Designing a minibinder for CheD

How can a helix grip a surface made largely of loops, where exposed backbone needs hydrogen-bond partners, greasy side chains need cover, and lysines and arginines line the edges? That is the problem posed by this site on the probable chemoreceptor glutamine deamidase CheD from an Armatimonadota bacterium. All structures and binding effects here are computed, not measured, and may be mistaken.

Target: MCRNELNLQREDQALDDGIARMGEVVFSNQSMPVLRALGLGSCIGLCVLDPVLKLGCIAHIMLPESRSSKASTAPAKFADTTVEYIANEMRAKGAVKSRLRSAIVGGAQLFSFGEANERLDVGRRNAEVVKRMLKKAGIKLVAEDIGGSKGRTVILNTITGEVLVKQAGTQEYCLAKLS

Starting binder: MSRAKKREILLMNLFDAYQEVYALKEYSDNPKKIRMYKRLMRKLSRLIRKVATQNLSIEELEEVEKEMYEIMDEAKQ

The two are predicted to dock like this:
Amino acid sequence: MCRNELNLQREDQALDDGIARMGEVVFSNQSMPVLRALGLGSCIGLCVLDPVLKLGCIAHIMLPESRSSKASTAPAKFADTTVEYIANEMRAKGAVKSRLRSAIVGGAQLFSFGEANERLDVGRRNAEVVKRMLKKAGIKLVAEDIGGSKGRTVILNTITGEVLVKQAGTQEYCLAKLS
Amino acid sequence: MSRAKKREILLMNLFDAYQEVYALKEYSDNPKKIRMYKRLMRKLSRLIRKVATQNLSIEELEEVEKEMYEIMDEAKQ
Repeated sequence: MCRNELNLQREDQALDDGIARMGEVVFSNQSMPVLRALGLGSCIGLCVLDPVLKLGCIAHIMLPESRSSKASTAPAKFADTTVEYIANEMRAKGAVKSRLRSAIVGGAQLFSFGEANERLDVGRRNAEVVKRMLKKAGIKLVAEDIGGSKGRTVILNTITGEVLVKQAGTQEYCLAKLS
Repeated sequence: MSRAKKREILLMNLFDAYQEVYALKEYSDNPKKIRMYKRLMRKLSRLIRKVATQNLSIEELEEVEKEMYEIMDEAKQ
């Protein structure tokens, strides 16, 4: 079991454990080729991989759109800014944009009061913005597991390109192989 | 349902509850509601910590779940 604040914003010294917490983007390296995002309810786990370099990341995206010009130190807080951040960082790390492959997981709605007020359907809105921004960036979306009413964990193995998904209380399955 | 599965499901629901109240806070312009959402987020954070760090019985897990729904009902107000 992870610590209660591991999926909230961090107060302790972070370990490089390959887990993208809320609002974070985590990039792979030789010592951390397997990345995870836990507790994806209305949030989106965005997986991006350059399968030639075996270089990838997961973003744990929280909200669909930034409001006003407020600055944020959390690079995945907003869907409308995260994809461009990832594209820039991947390029700086040597990735080639035309090789990038992506998958998205999450965007659920677990609590019914969002149904009574559609502006509160953050999960659906997150997914819509991420897809739009991926298309705008020219990043191929290979697969998605979005919506519904169950939380998910996503795992990206940057060596194999496999994207595994586990819903609470079930067995994990392979959503896609990014290649 | 086993205690381990119930804990796993409850913990995921608590994280989502926290995320939903966070969104309500971030998109609200009402200072009284923002203060309420912050208070509810603190309550949810304490429940998350309790479930993640303590060896709770099935009955205690059910009490946490009831409190989570009460929090979410209040957030709806």

The binder has 77 residues. Its first helix lies along the site, and its third meets target F111 and F113. Every swap is in the binder. Each mutant is built on and compared with the best design so far, and its swaps carry forward only if it does better.

Q: Is the L11→S, E26→D mutant predicted to be affinity-enhancing, affinity-reducing or neutral?

A: Affinity-reducing. Binder L11 has no steady contact, while E26 rests against target L63 and forms a salt bridge with K77. A shorter acid might reach less well, but the mutant cannot be placed reliably, so neither swap can be singled out.

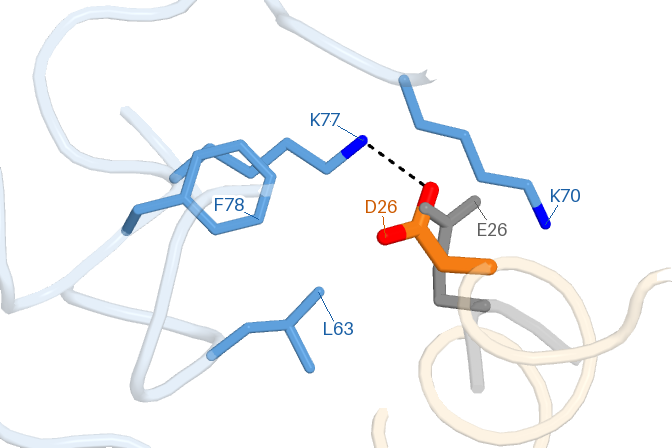
E26→D beside target L63, K70, K77 and F78, with the old side chain gray, the new one orange and target residues blue. Only one of the repeated predictions is pictured each time, with dashes for its possible hydrogen bonds; the text counts only contacts that most of the models share.

Q: Does the F15→D, E26→D, D73→E mutant lose predicted affinity?

A: Yes, a great deal. Binder F15 lies against target N7, E26 pairs with target K77, and D73 has no steady partner. The mutant's position is uncertain, leaving the cause unresolved.

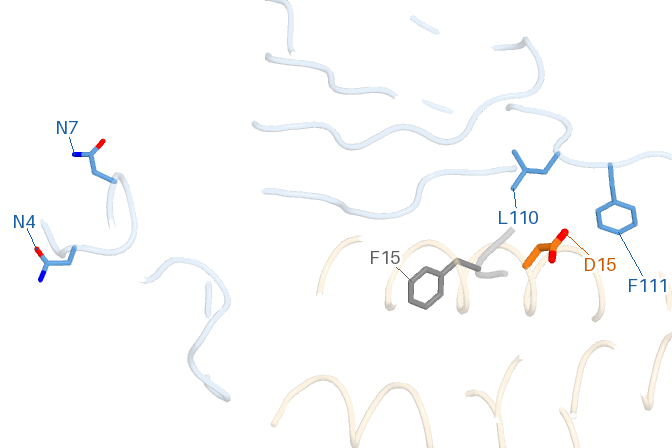
F15→D near target N4, N7, L110 and F111.

Q: How would L24→Y with R49→Q change the modelled engagement?

A: It stays about the same. Binder L24 sits against target F113, whereas tyrosine only grazes F113 and L120, so the larger ring seems to add little. Position 49, on the second helix, trades a faint touch on target N4 for one on N7.

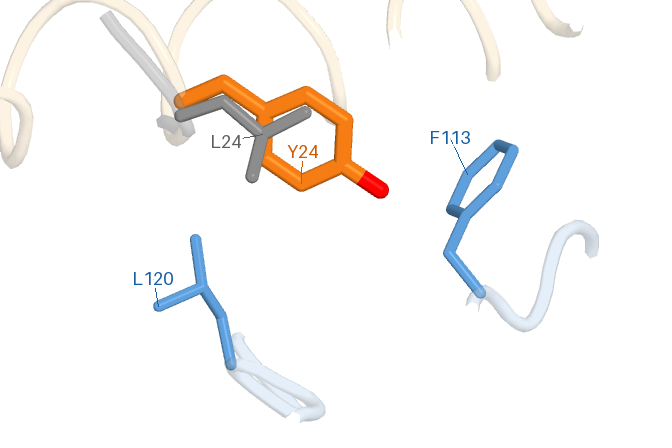
L24→Y beside target F113 and L120.

Q: Is Q19→F with S28→G predicted to improve on the best design so far?

A: No, it is a step backward. Binder Q19 hydrogen-bonds to the backbone of target G39, S42 and C43, which a phenyl ring cannot do. That is a plausible cause, but the mutant has no dependable placement, and glycine may also loosen the binder loop where S28 brushes target R67.

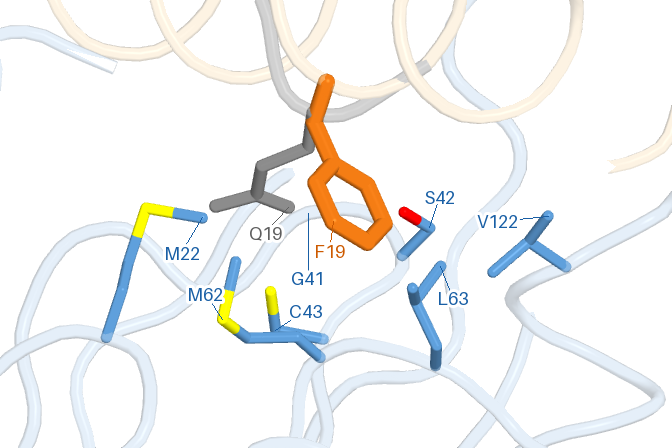
Q19→F among target M22, G41, S42, C43 and M62.

Q: How does the prediction classify Y18→F with Y27→F?

A: As affinity-reducing. Both swaps remove a hydroxyl from the first helix. Binder Y18 leans on target L8 and M22, while Y27 lies along L63, P64 and R67 and hydrogen-bonds to the E65 backbone. Losing that bond may matter, though the new arrangement is too uncertain to tell.

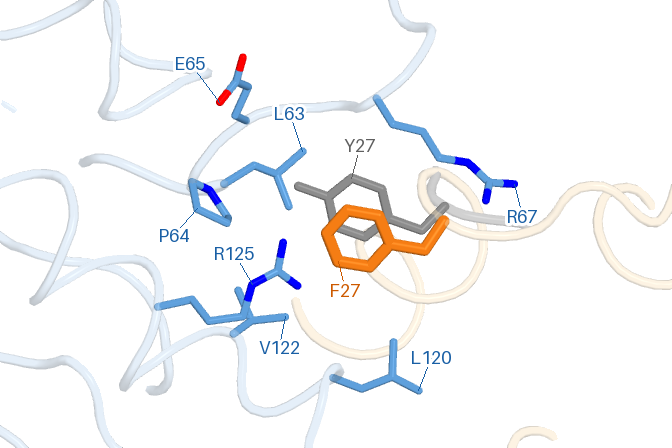
Y27→F near target L63, P64, E65 and R67.

Q: Is the L24→I, R49→H mutant expected to lose affinity?

A: No, affinity is roughly preserved. Isoleucine keeps leucine's greasy contact with target F113, and H49 only skims target C2. Both positions appear tolerant.

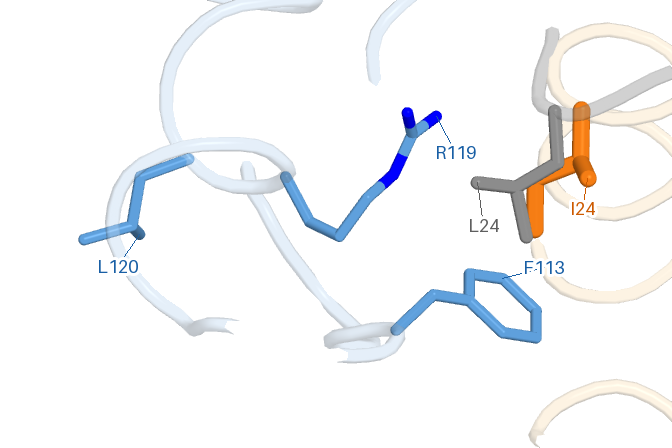
L24→I beside target F113, R119 and L120.

Q: What do E8→K, M12→K and A52→L do to predicted engagement?

A: They weaken it sharply. Binder E8 forms a salt bridge with target K166, M12 covers target G39 and A168, and A52 has no steady contact. The new lysines could be repelled by target K166 and R152, but no trustworthy complex emerges to check this.

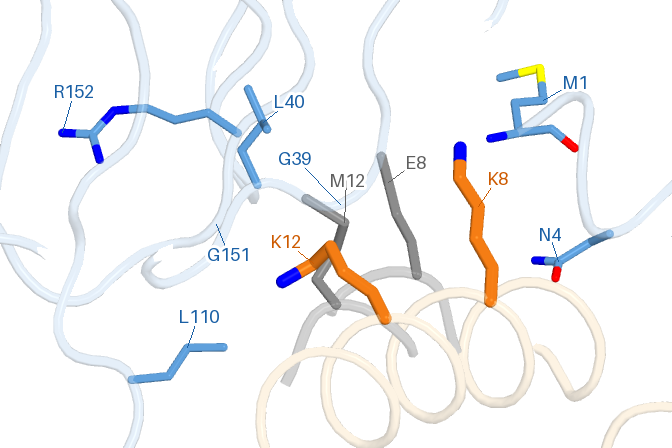
M12→K and E8→K, with target G39, L40, G151 and R152.

Q: Is M12→H with Y18→I a predicted improvement?

A: No, it is roughly equal. Histidine keeps target A168 and exchanges G39 for G151. Isoleucine keeps target L8 but lets go of M22. Neither original side chain seems indispensable.

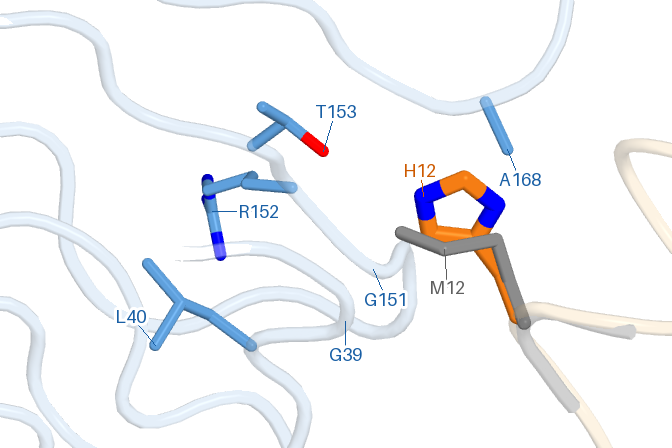
M12→H near target G39, G151, R152 and A168.

Q: Is L11→S with D16→M computed to enhance affinity, reduce it or be neutral?

A: To enhance it greatly, and both swaps carry forward. Binder D16 sits against target G41, L110 and F111 and hydrogen-bonds to the S42 backbone. Methionine gives up that bond but spreads across G41, A108, Q109, L110 and S149 to G151. Binder E20 also gains hydrogen bonds to the backbone of target L110 and F111.

A flexible, uncharged chain probably fills this recess better than an acid, which is costly to strip of water. S11 merely brushes target M1, so M16 is the likelier cause, although it is not tested alone.

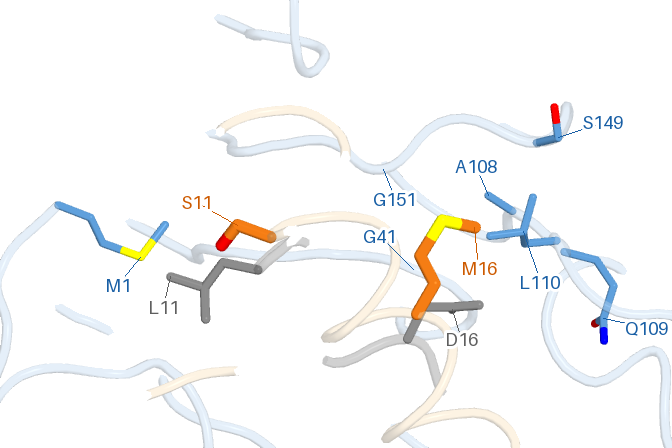
D16→M and L11→S, with target M1, G41, A108, Q109, L110 and G151.

Q: Does E20→Y with T53→A cost predicted affinity?

A: No, it holds about level. Tyrosine replaces glutamate's bonds to the target L110 and F111 backbone with one to the S112 backbone, and still lies against F111 and F113. On the second helix, alanine drops the touch T53 makes on target R3. The gains and losses may cancel.

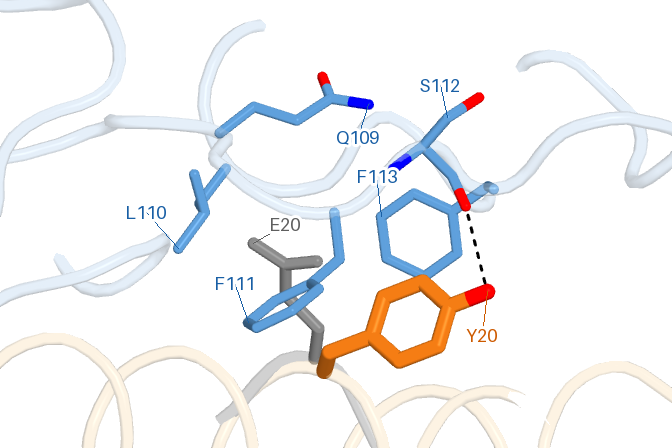
E20→Y beside target L110, F111, S112 and F113.

Q: How would F15→N, M16→Y and E20→H alter the computed engagement?

A: They weaken it greatly. Binder N15 loses target M1 and G39. Y16 leaves target G41, A108 and S149 to G151, turning toward F111 and F113. H20 touches target F113 without glutamate's backbone bonds. The rigid tyrosine may not fit the recess, but the swaps cannot be separated.

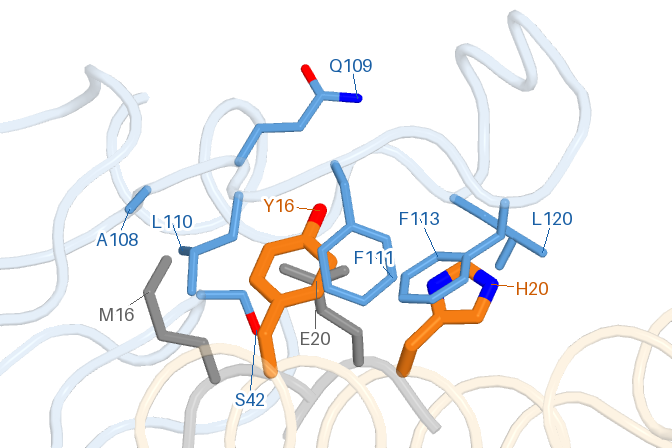
M16→Y and E20→H, with target A108, Q109, L110, F111 and F113.

Q: Is E26→D with I48→V expected to beat the best design so far?

A: Yes, it is an improvement, and both swaps are kept. Aspartate retains glutamate's contact with target L63 and salt bridge with K77, and adds a salt bridge with R67. Binder Y22 regains its hydrogen bond to target K77, while V48, on the second helix, loses target L6.

The shorter acid may sit better between the positive charges. It also appears in earlier mutants that fare worse, so its value may depend on the accompanying residues.

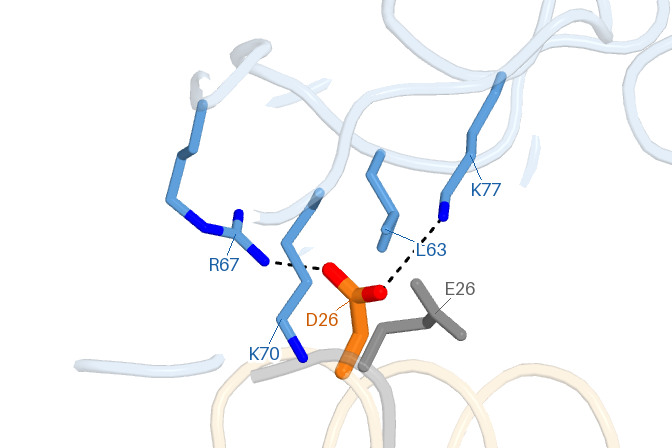
E26→D among target L63, R67, K70 and K77.

Q: Which predicted class fits A23→Q with Y27→V: enhancing, reducing or neutral?

A: Strongly affinity-reducing. Binder A23 touches target V122. Glutamine keeps that and adds L63, plus hydrogen bonds to S42 and the M62 backbone. Valine loses tyrosine's hold on target R67, and binder D26 loses its backbone bond to R67. Crowding at 23 or the missing ring at 27 could outweigh the new bonds.

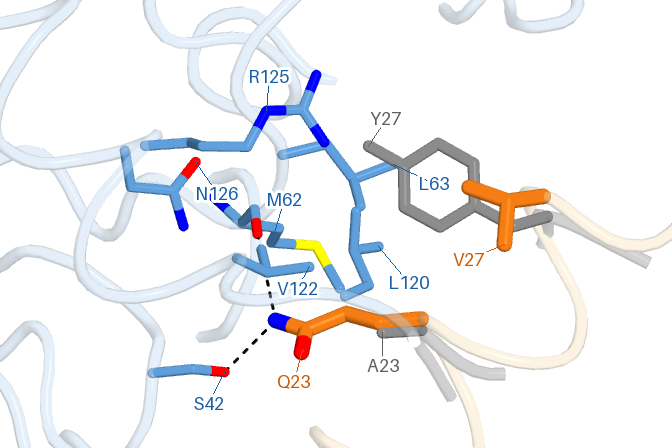
A23→Q and Y27→V, with target S42, M62, L63, L120 and V122.

Q: Does the F15→D, M41→L, V48→I mutant lose modelled affinity?

A: No, it is about unchanged. Aspartate keeps phenylalanine's contact with target G39 but loses L8, suggesting the ring is dispensable. Positions 41 and 48, on the second helix, make no steady contact before or after.

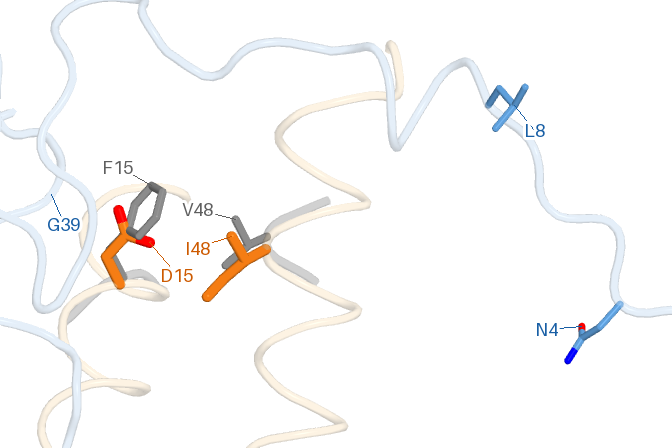
F15→D and V48→I, with target N4, L8 and G39.

Q: How is M41→L with D73→E predicted to affect engagement?

A: It leaves engagement much the same. Neither position, on the second and third helices respectively, steadily touches the target. Binder D26 trades salt bridges with target R67 and K77 for one with K70, hinting that its partners are interchangeable.

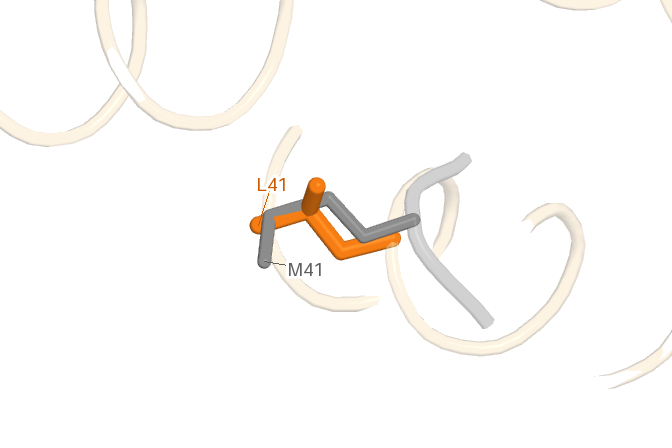
M41→L, with no target residue close enough to be drawn.

Q: Are F15→D, E20→A and V48→I together a predicted step forward?

A: Yes, and all three carry forward. Binder D15 again keeps target G39 and loses L8, and I48 has no steady contact. Alanine gives up glutamate's bonds to the target L110 and F111 backbone and rests against F113.

The swaps at 15 and 48 are roughly neutral alongside M41→L, which points toward A20. Alanine favors helices and spares the burial of a charge, but that is an inference, since the contacts alone do not explain the gain.

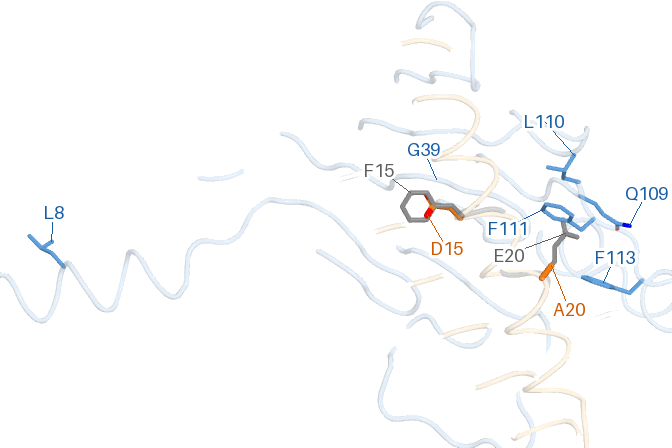
E20→A and F15→D, with target L8, G39, L110, F111 and F113.

Q: In the prediction, is the D15→N, A20→L, D26→W mutant enhancing, reducing or neutral?

A: Affinity-reducing, by a wide margin. N15 still meets target G39, and L20 touches F111 as well as F113. Tryptophan lies against target L63, K77 and F78 but forfeits aspartate's salt bridges with R67 and K77 and its backbone bonds to R67 and K70. Losing the acid is a likely cause, though the other swaps may contribute.

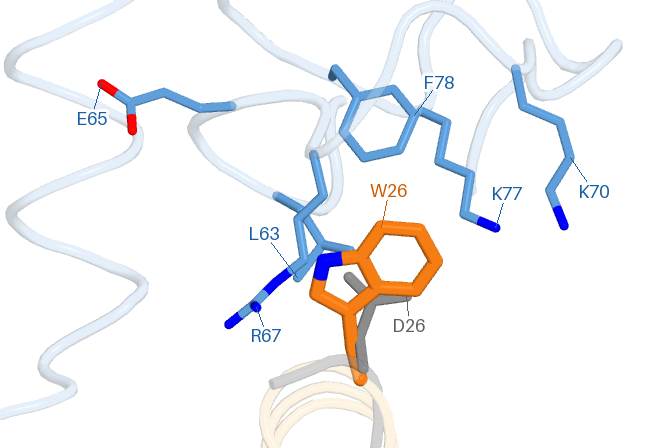
D26→W among target L63, R67, K70, K77 and F78.

The best design overall carries L11→S, F15→D, D16→M, E20→A and E26→D, with position 48 back to isoleucine. It is predicted to bind far better than the start, and its modelled interface is confident.

Final binder: MSRAKKREILSMNLDMAYQAVYALKDYSDNPKKIRMYKRLMRKLSRLIRKVATQNLSIEELEEVEKEMYEIMDEAKQ

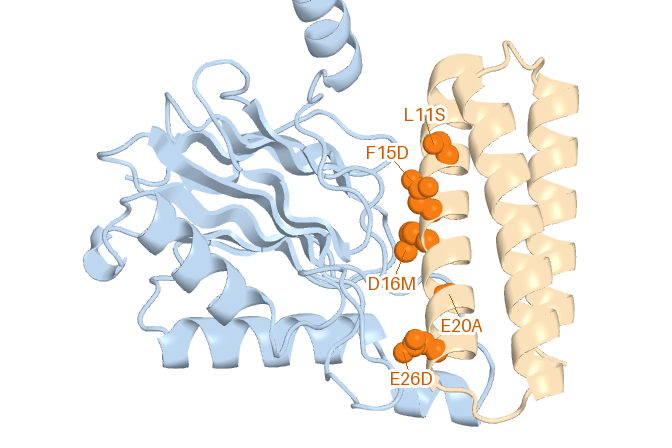
The whole final complex, with the target pale blue, the binder pale orange and side chains that differ from the start as orange spheres.

What does this target want? The predictions favor a flexible, greasy side chain at binder 16, filling the recess by target G41, L110 and G151, and a glutamine at 19 to pair with the backbone around target S42 and C43. They favor acids at 8, facing target K166, and at 26, among target R67, K70 and K77. Alanine suits 20, although tyrosine is tolerated there, and the best design retains A23 and Y27. Binder L24, M68, Y69 and M72 provide greasy cover for target F111 and F113, though of these only 24 is varied.

Positions 15, 41, 48, 49 and 73 appear forgiving. The predictions argue against lysines at 8 and 12, rings at 16, 19 or 26, and enlarging 23 while shrinking 27. Since every mutant combines swaps, these preferences for individual positions remain inferences.